Designing a minibinder against a bacterial bAvd-like protein

How do you grip a surface where oily side chains sit among charged and polar ones? Covering the oily groups is favorable, but any polar group stripped of water needs a new partner. That was the problem at this site on a bacterial bAvd-like domain-containing protein. Every structure and binding outcome here came from computation, and none was measured.

The target sequence: MSELSIIQKTYDLLKWYIPILNRLPKDFRFSLGSRMSDVLYGLLENLLRARYAKDKTPILETLSGELNVLMYQTRLLHDFELISTQRYEFASQLLDDLGHELGGWLKQQSQQKKR

The starting binder, of 66 residues: MHEGLREAFRQQAAAVRAGRSLSAAAEDALYARLSPEEREIFRRYLKEIPEDEEDVERLMAELLSQ

In silico complex, binder last:
Amino acid sequence: MSELSIIQKTYDLLKWYIPILNRLPKDFRFSLGSRMSDVLYGLLENLLRARYAKDKTPILETLSGELNVLMYQTRLLHDFELISTQRYEFASQLLDDLGHELGGWLKQQSQQKKR
Amino acid sequence: MHEGLREAFRQQAAAVRAGRSLSAAAEDALYARLSPEEREIFRRYLKEIPEDEEDVERLMAELLSQ
């Protein structure tokens, strides 16, 4: 249940974020924008792989790190005045929500291992 | 009527039709001119990226259905 919610939210985030990144000014589109796109696609890909892994913990820990990278890249977009304040606040809240759900999934894995 | 909100959506659509996004500065300026009520609505629909006048009217119609 929670893993489906994380996957759906990540999918929705990509649908929203990718067009924005593809419309950045040229100087940023193929640098910061491209890097963020890679992180976003990797996030979805690895969440899907985690569903089928016997030991999900290494993948989920990597995803936690990648989500933190995306948080800082989002802040950098705002610091460079590439997204509006309201879009920054929206993206930041969505990423924070994902972080909480990912943490819950990690706790669930930790409890399963200790059985 | 929420004339400021409609204008904000319209300017977003115009930028998308030109192959760009509305600039951060322009969007912040439009937001600053909205009433408190319009700002709350704008925040609720931030995930929407209107691409033409039909999208603008659809978003405004969703607002009015409340």

The binder's first helix touched target Arg23, its second lay along target Glu81 through Arg87, and its third met target Trp16, Gln86, Arg87 and Phe90. Each mutant made a single replacement in the working design, meaning the best design so far, and was compared with it. A replacement was carried forward only if it ranked better.

1. Let's begin with Asp28Tyr, in the binder's second helix. The aspartate rested against target Ser84 and hydrogen-bonded to Thr85, including its backbone. By the prediction, the replacement appeared to compromise binding. The mutant could not be placed reliably on the target, but a bulky phenol was probably a poor substitute for a compact carboxylate accepting hydrogen bonds at close range.

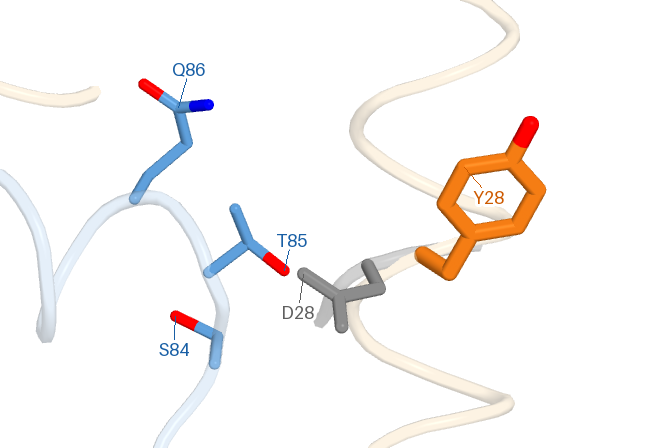
Asp28Tyr laid onto the earlier design's pose, with the old side chain gray, the new one orange, and target Ser84, Thr85 and Gln86 blue. Here and below, any dashes link polar atoms that lie close in one sampled model; a bond that most other predictions lack is treated as absent in the text.

2. Leu46Trp enlarged a residue in the third helix. The leucine lay against target Gln86, Arg87 and Phe90, and its backbone hydrogen-bonded to Trp16. What the replacement did, basically, was reduce predicted binding. No trustworthy arrangement of the complex emerged. The rigid indole may have been too large for the space leucine occupied.

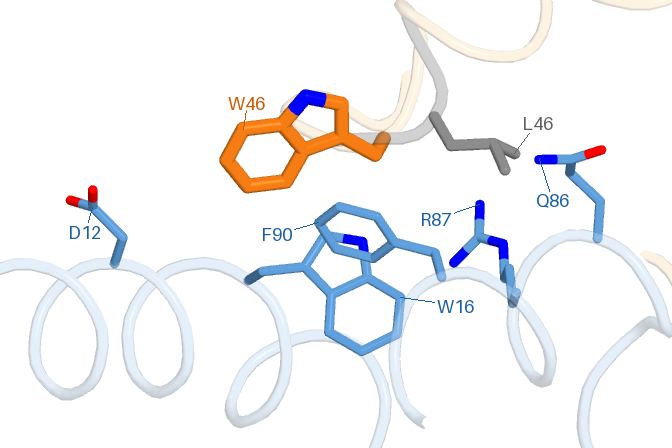
Leu46Trp beside target Trp16, Gln86, Arg87 and Phe90.

3. Tyr31Phe took the hydroxyl off a second-helix ring that leaned on target Gln86. Compared with the working design, this mutant gave looser predicted binding. Its position on the target was uncertain, and the tyrosine had shown no hydrogen bond across the interface, so the contacts did not explain the loss.

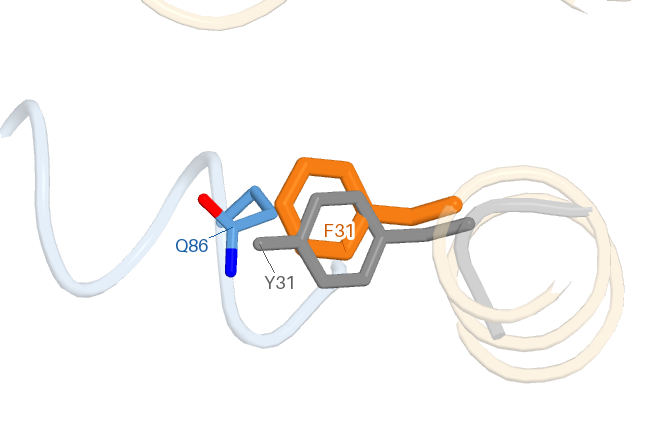
Tyr31Phe beside target Gln86.

4. Val16Gln put a longer, polar side chain in the first helix, where valine touched target Arg23. In the calculation, the replacement appeared to weaken binding, and the starting sequence remained the working design. There was no dependable structure to inspect. Perhaps compact valine suited the arginine's hydrocarbon stem better than a flexible amide did.

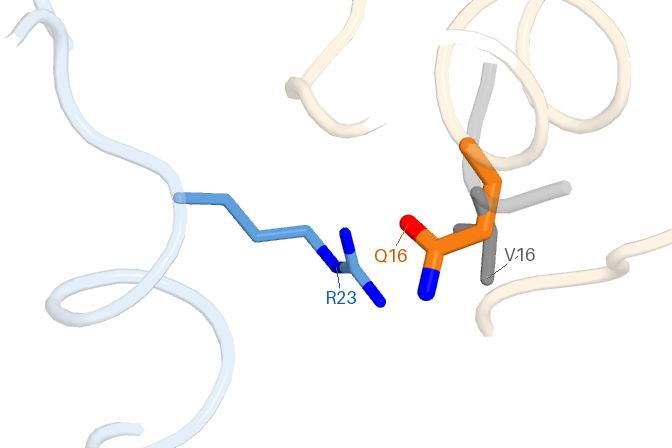
Val16Gln near target Arg23.

5. Ser21Gln lengthened a residue in the loop between the binder's first two helices. The serine only grazed target Ile20 and Arg23. What this did was boost predicted binding, and Gln21 entered the working design. The glutamine settled against both target residues and hydrogen-bonded to their backbones. Its extra length apparently carried a polar group across a gap that serine could not span.

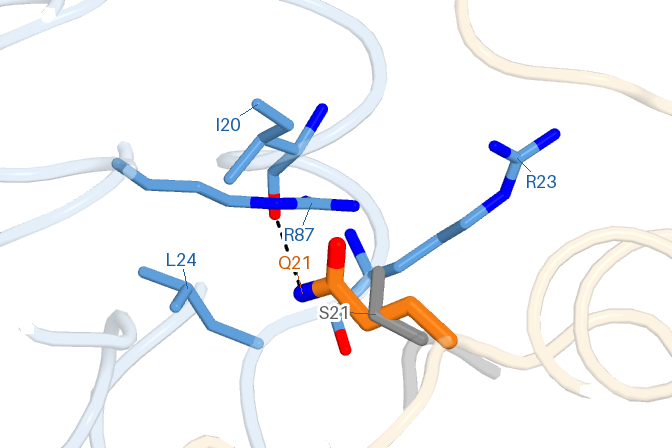
Ser21Gln with target Ile20, Arg23, Leu24 and Arg87.

6. Ala24Gly removed a methyl group from the second helix, where alanine sat against target Glu81 and Ile83. Set against the working design, it produced far tighter predicted binding, and it was kept. Gly24 made a backbone-to-backbone hydrogen bond with target Glu81. Binder Gln21 traded its earlier hydrogen bonds for side-chain and backbone-to-backbone bonds with target Arg23, and the backbone of binder Leu46 bonded to target Arg87. Glycine usually costs a helix some stability, but here losing the methyl probably let the two main chains draw closer.

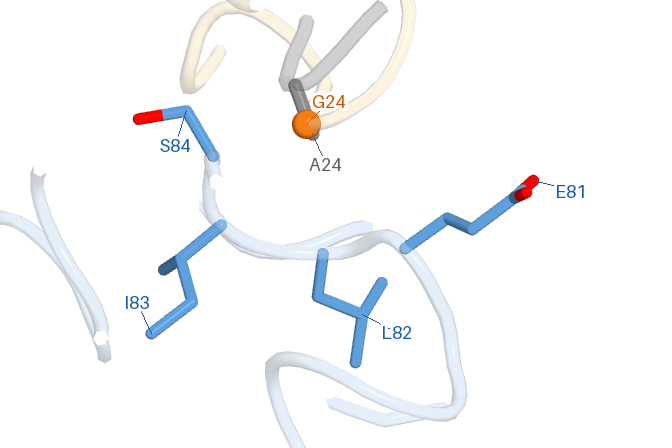
Ala24Gly facing target Glu81, Leu82, Ile83 and Ser84.

7. Gln21Gly removed the loop side chain that lay against target Ile20 and Arg23 and hydrogen-bonded to the arginine. As modelled, the replacement appeared to compromise binding severely. The backbone bond to Arg23 survived, but the packing went, as did a contact between binder Phe42 and target Gln86. Binder Ala25 now touched target Glu81, and binder Glu51 formed a salt bridge with Arg23. Those gains seemingly could not make up for the glutamine side chain.

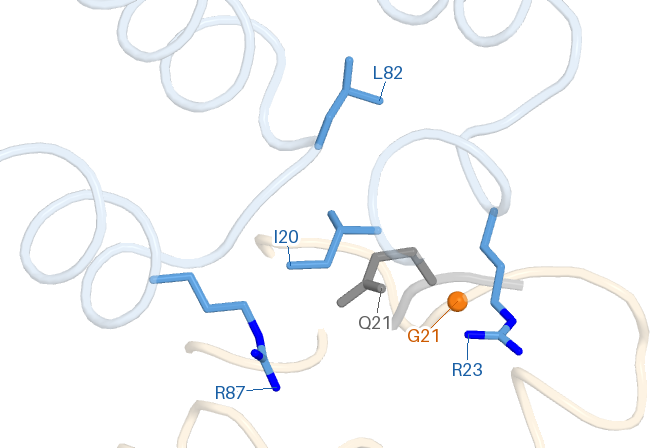
Gln21Gly with target Ile20, Arg23, Leu82 and Arg87.

8. Leu46Glu brought a charge into the third helix. Here leucine contacted target Gln86, Arg87 and Phe90, with its backbone bonded to Trp16 and Arg87. What the replacement did was cut predicted binding sharply. The mutant had no well-defined place on the target. Even with an arginine nearby, partly burying a carboxylate probably cost more than it returned.

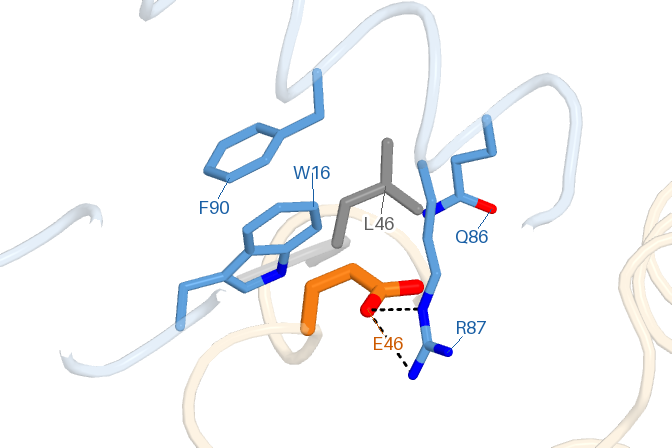
Leu46Glu beside target Trp16, Gln86, Arg87 and Phe90.

9. Arg20Gln removed a positive charge from the binder's loop, at a residue that just brushed target Arg23. Compared with the working design, it produced about equivalent predicted binding and was not adopted. The glutamine's contact was equally faint. You might have expected relief from repulsion between the arginines, but this position was probably too peripheral to matter.

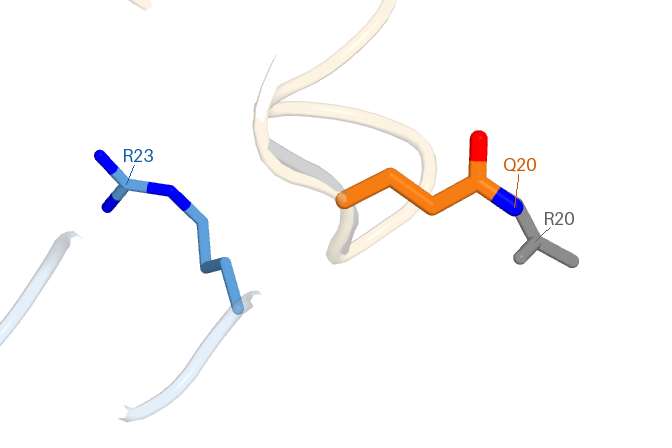
Arg20Gln near target Arg23.

10. Glu27His changed a second-helix residue that lay against target Ser84 and Arg87, hydrogen-bonding to the first and forming a salt bridge with the second. By the prediction, the replacement appeared to damage binding badly. The new contacts could not be read with confidence. Histidine, shorter and mostly neutral, presumably could not serve both partners as the carboxylate had.

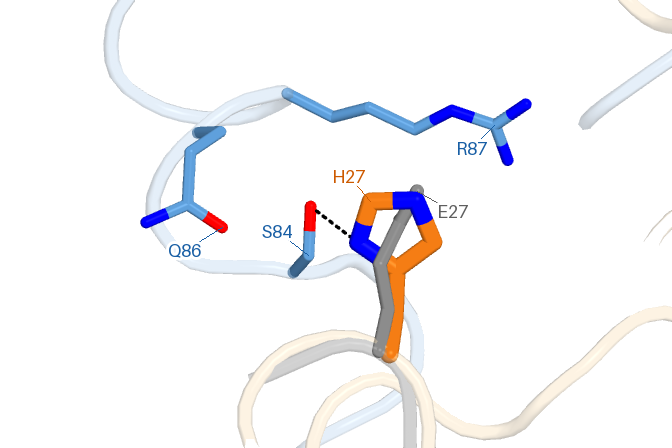
Glu27His facing target Ser84, Gln86 and Arg87.

11. Leu46Tyr placed a phenol where the third-helix leucine met target Gln86, Arg87 and Phe90. What it did, basically, was reduce predicted binding by a wide margin. Tyrosine kept the Gln86 contact and the backbone bond to Arg87, but lost the other packing and the bond to target Trp16. Target Arg23 gained a salt bridge with binder Glu51 and lost its side-chain bond with binder Gln21, while binder Phe42 left Gln86. The larger, flat ring probably fitted poorly and shifted its neighbors.

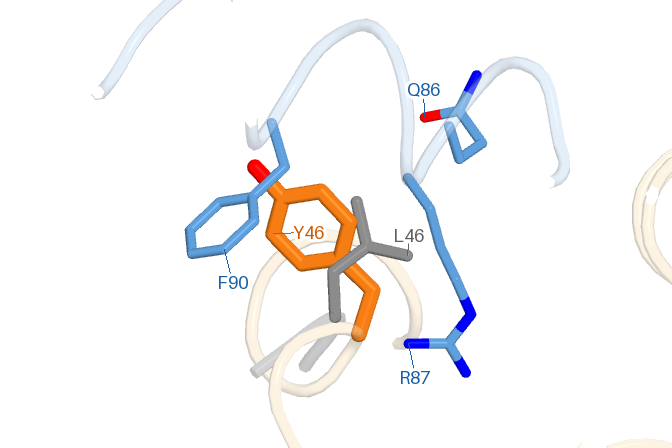
Leu46Tyr beside target Gln86, Arg87 and Phe90.

12. Leu46Ala trimmed that same leucine, with the same target partners, down to a methyl group. Relative to the working design, it produced far looser predicted binding. Alanine retained only the contact with target Gln86 and the backbone bond to Trp16. The backbone of binder Lys47 also bonded to Trp16, and binder Ile49 reached target Ile20, while binder Gln21 lost its side-chain bond to Arg23. With larger, smaller and charged residues all faring worse, position 46 seemed to need a medium-sized aliphatic side chain.

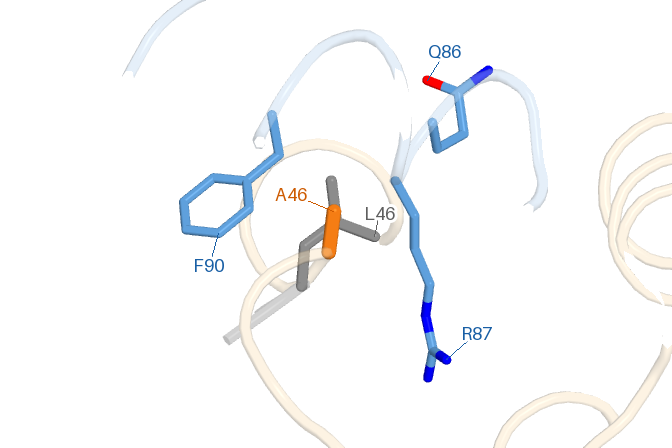
Leu46Ala with target Gln86, Arg87 and Phe90.

13. Phe42Ile exchanged a third-helix ring, which rested on target Gln86, for a branched side chain. In the calculation, the replacement appeared to weaken binding greatly. Isoleucine made no lasting contact with the target. Binder Arg43 also came away from Gln86, and Gln21 lost its side-chain bond to target Arg23, although binder Ile49 met target Ile20. The ring may have helped to position the third helix, beyond any contact of its own.

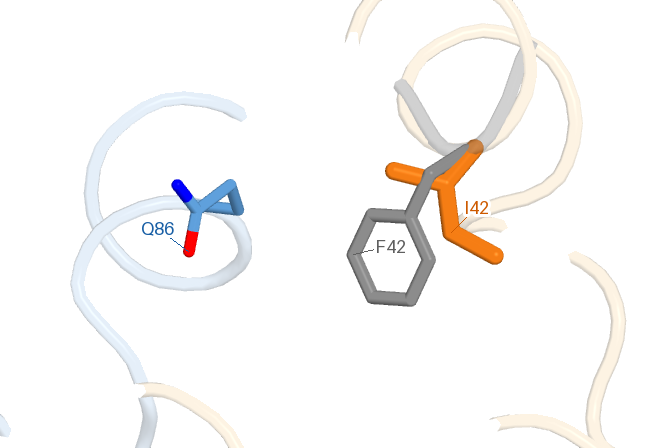
Phe42Ile near target Gln86.

14. Gly24Ile added a branched side chain where the second helix hydrogen-bonded to the backbone of target Glu81. What this did was lower predicted binding steeply. No reliable complex was obtained, but the order at this position made chemical sense. Glycine outranked both alanine and isoleucine, which suggested that a side chain here obstructed the main chains' close approach.

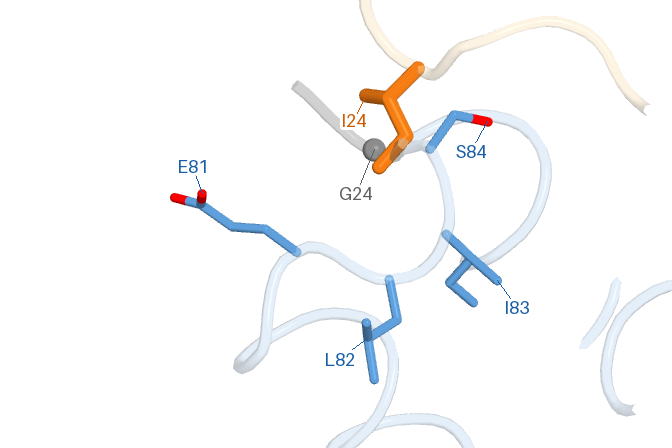
Gly24Ile facing target Glu81, Leu82, Ile83 and Ser84.

15. Gln21Glu swapped amide for carboxylate at the loop residue that lay on target Ile20 and Arg23 and hydrogen-bonded to the latter. Compared with the working design, this mutant gave looser predicted binding. Glutamate kept the packing and the backbone bond, and formed salt bridges with target Arg23 and Arg87, while binder Ile49 touched Ile20. But binder Leu46 lost its hold on Arg87, and Phe42 left target Gln86. The charge may have drawn Arg87 away from Leu46, or been costly to take out of water.

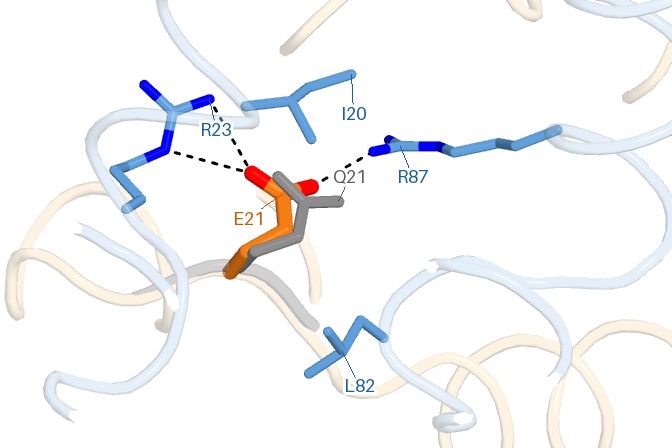
Gln21Glu with target Ile20, Arg23, Leu82 and Arg87.

16. Val16Asp put a negative charge in the first helix, where valine leaned on target Arg23. As modelled, the replacement appeared to compromise binding. Aspartate did form a salt bridge with Arg23, but binder Gln21 lost its side-chain bond to that arginine, and Phe42 parted from target Gln86. Taken with the glutamine mutant at position 16, this suggested that nonpolar packing served better here than a polar partner.

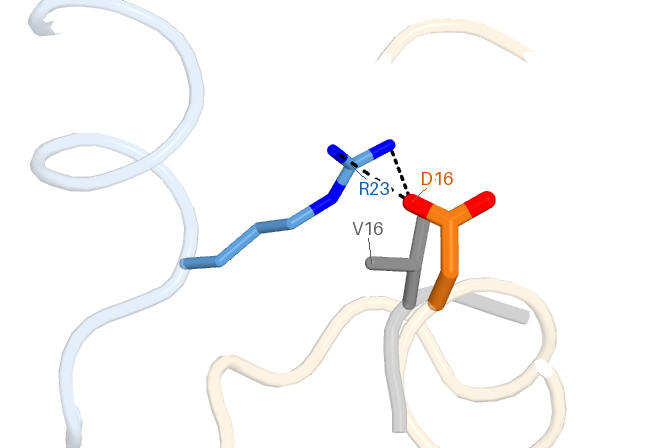
Val16Asp near target Arg23.

17. Ile49Ala shortened a residue in the loop after the third helix, where isoleucine only skimmed target Trp16 and Arg23. What it did was boost predicted binding, and Ala49 joined the working design. Alanine itself hardly reached target Lys15 and Trp16, but the backbones of binder Pro50 and Glu51 now hydrogen-bonded to Arg23. In exchange, binder Gln21 lost its side-chain bond to Arg23, Phe42 left target Gln86, and Leu46 left target Phe90. Less bulk probably let the loop settle against the arginine.

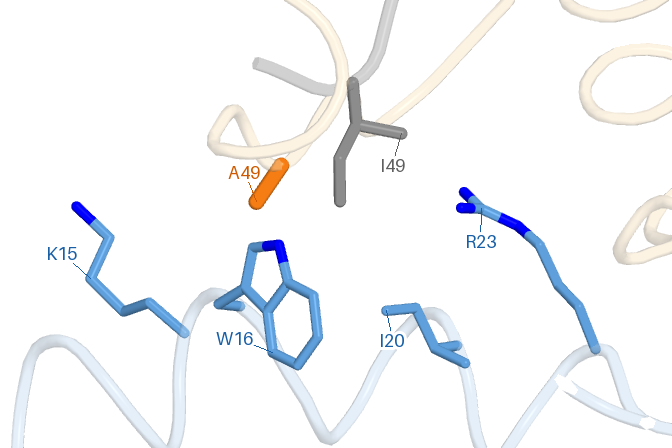
Ile49Ala with target Lys15, Trp16, Ile20 and Arg23.

18. Lys47Arg kept the positive charge of a third-helix residue lying against target Phe90. Next to the working design, it produced about the same predicted binding, so lysine stayed. Arginine lay against Phe90 too, and either long side chain could presumably offer the ring a similar surface.

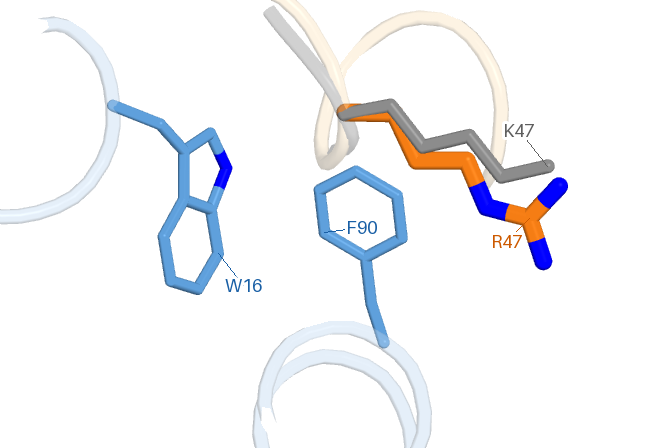
Lys47Arg beside target Trp16 and Phe90.

The best design in this series combined Ser21Gln, Ala24Gly and Ile49Ala. It ranked far above the start, and its interface was predicted with confidence.

Its sequence: MHEGLREAFRQQAAAVRAGRQLSGAAEDALYARLSPEEREIFRRYLKEAPEDEEDVERLMAELLSQ

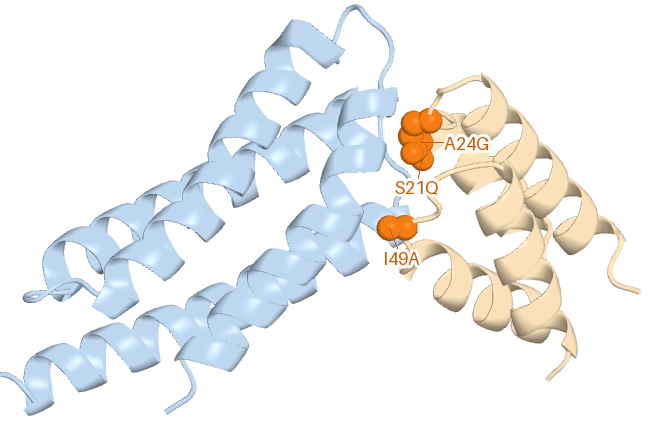
The whole final complex, with the target pale blue, the binder pale orange, and side chains that differ from the start as orange spheres.

So what did this target want from a binder? Along the binder's second helix, the predictions favored a close, polar fit: glycine at 24 against the backbone of target Glu81, glutamate at 27 for target Ser84 and Arg87, aspartate at 28 for Thr85, and tyrosine at 31 against Gln86. On the third helix they favored leucine at 46 and phenylalanine at 42, the latter perhaps for structural support. Binder Arg43 also met Gln86 but was never varied, and position 47 accepted lysine or arginine against target Phe90.

Around target Arg23, the predictions favored a neutral glutamine at binder position 21, a nonpolar valine at 16, and a small alanine at 49, with the adjoining backbone supplying hydrogen bonds. They argued against adding a side chain at 24, giving up the carboxylates at 27 or 28, or putting an aromatic, acidic or very small residue at 46. They also argued against acids at 16 and 21, where new salt bridges formed and predicted binding still fell.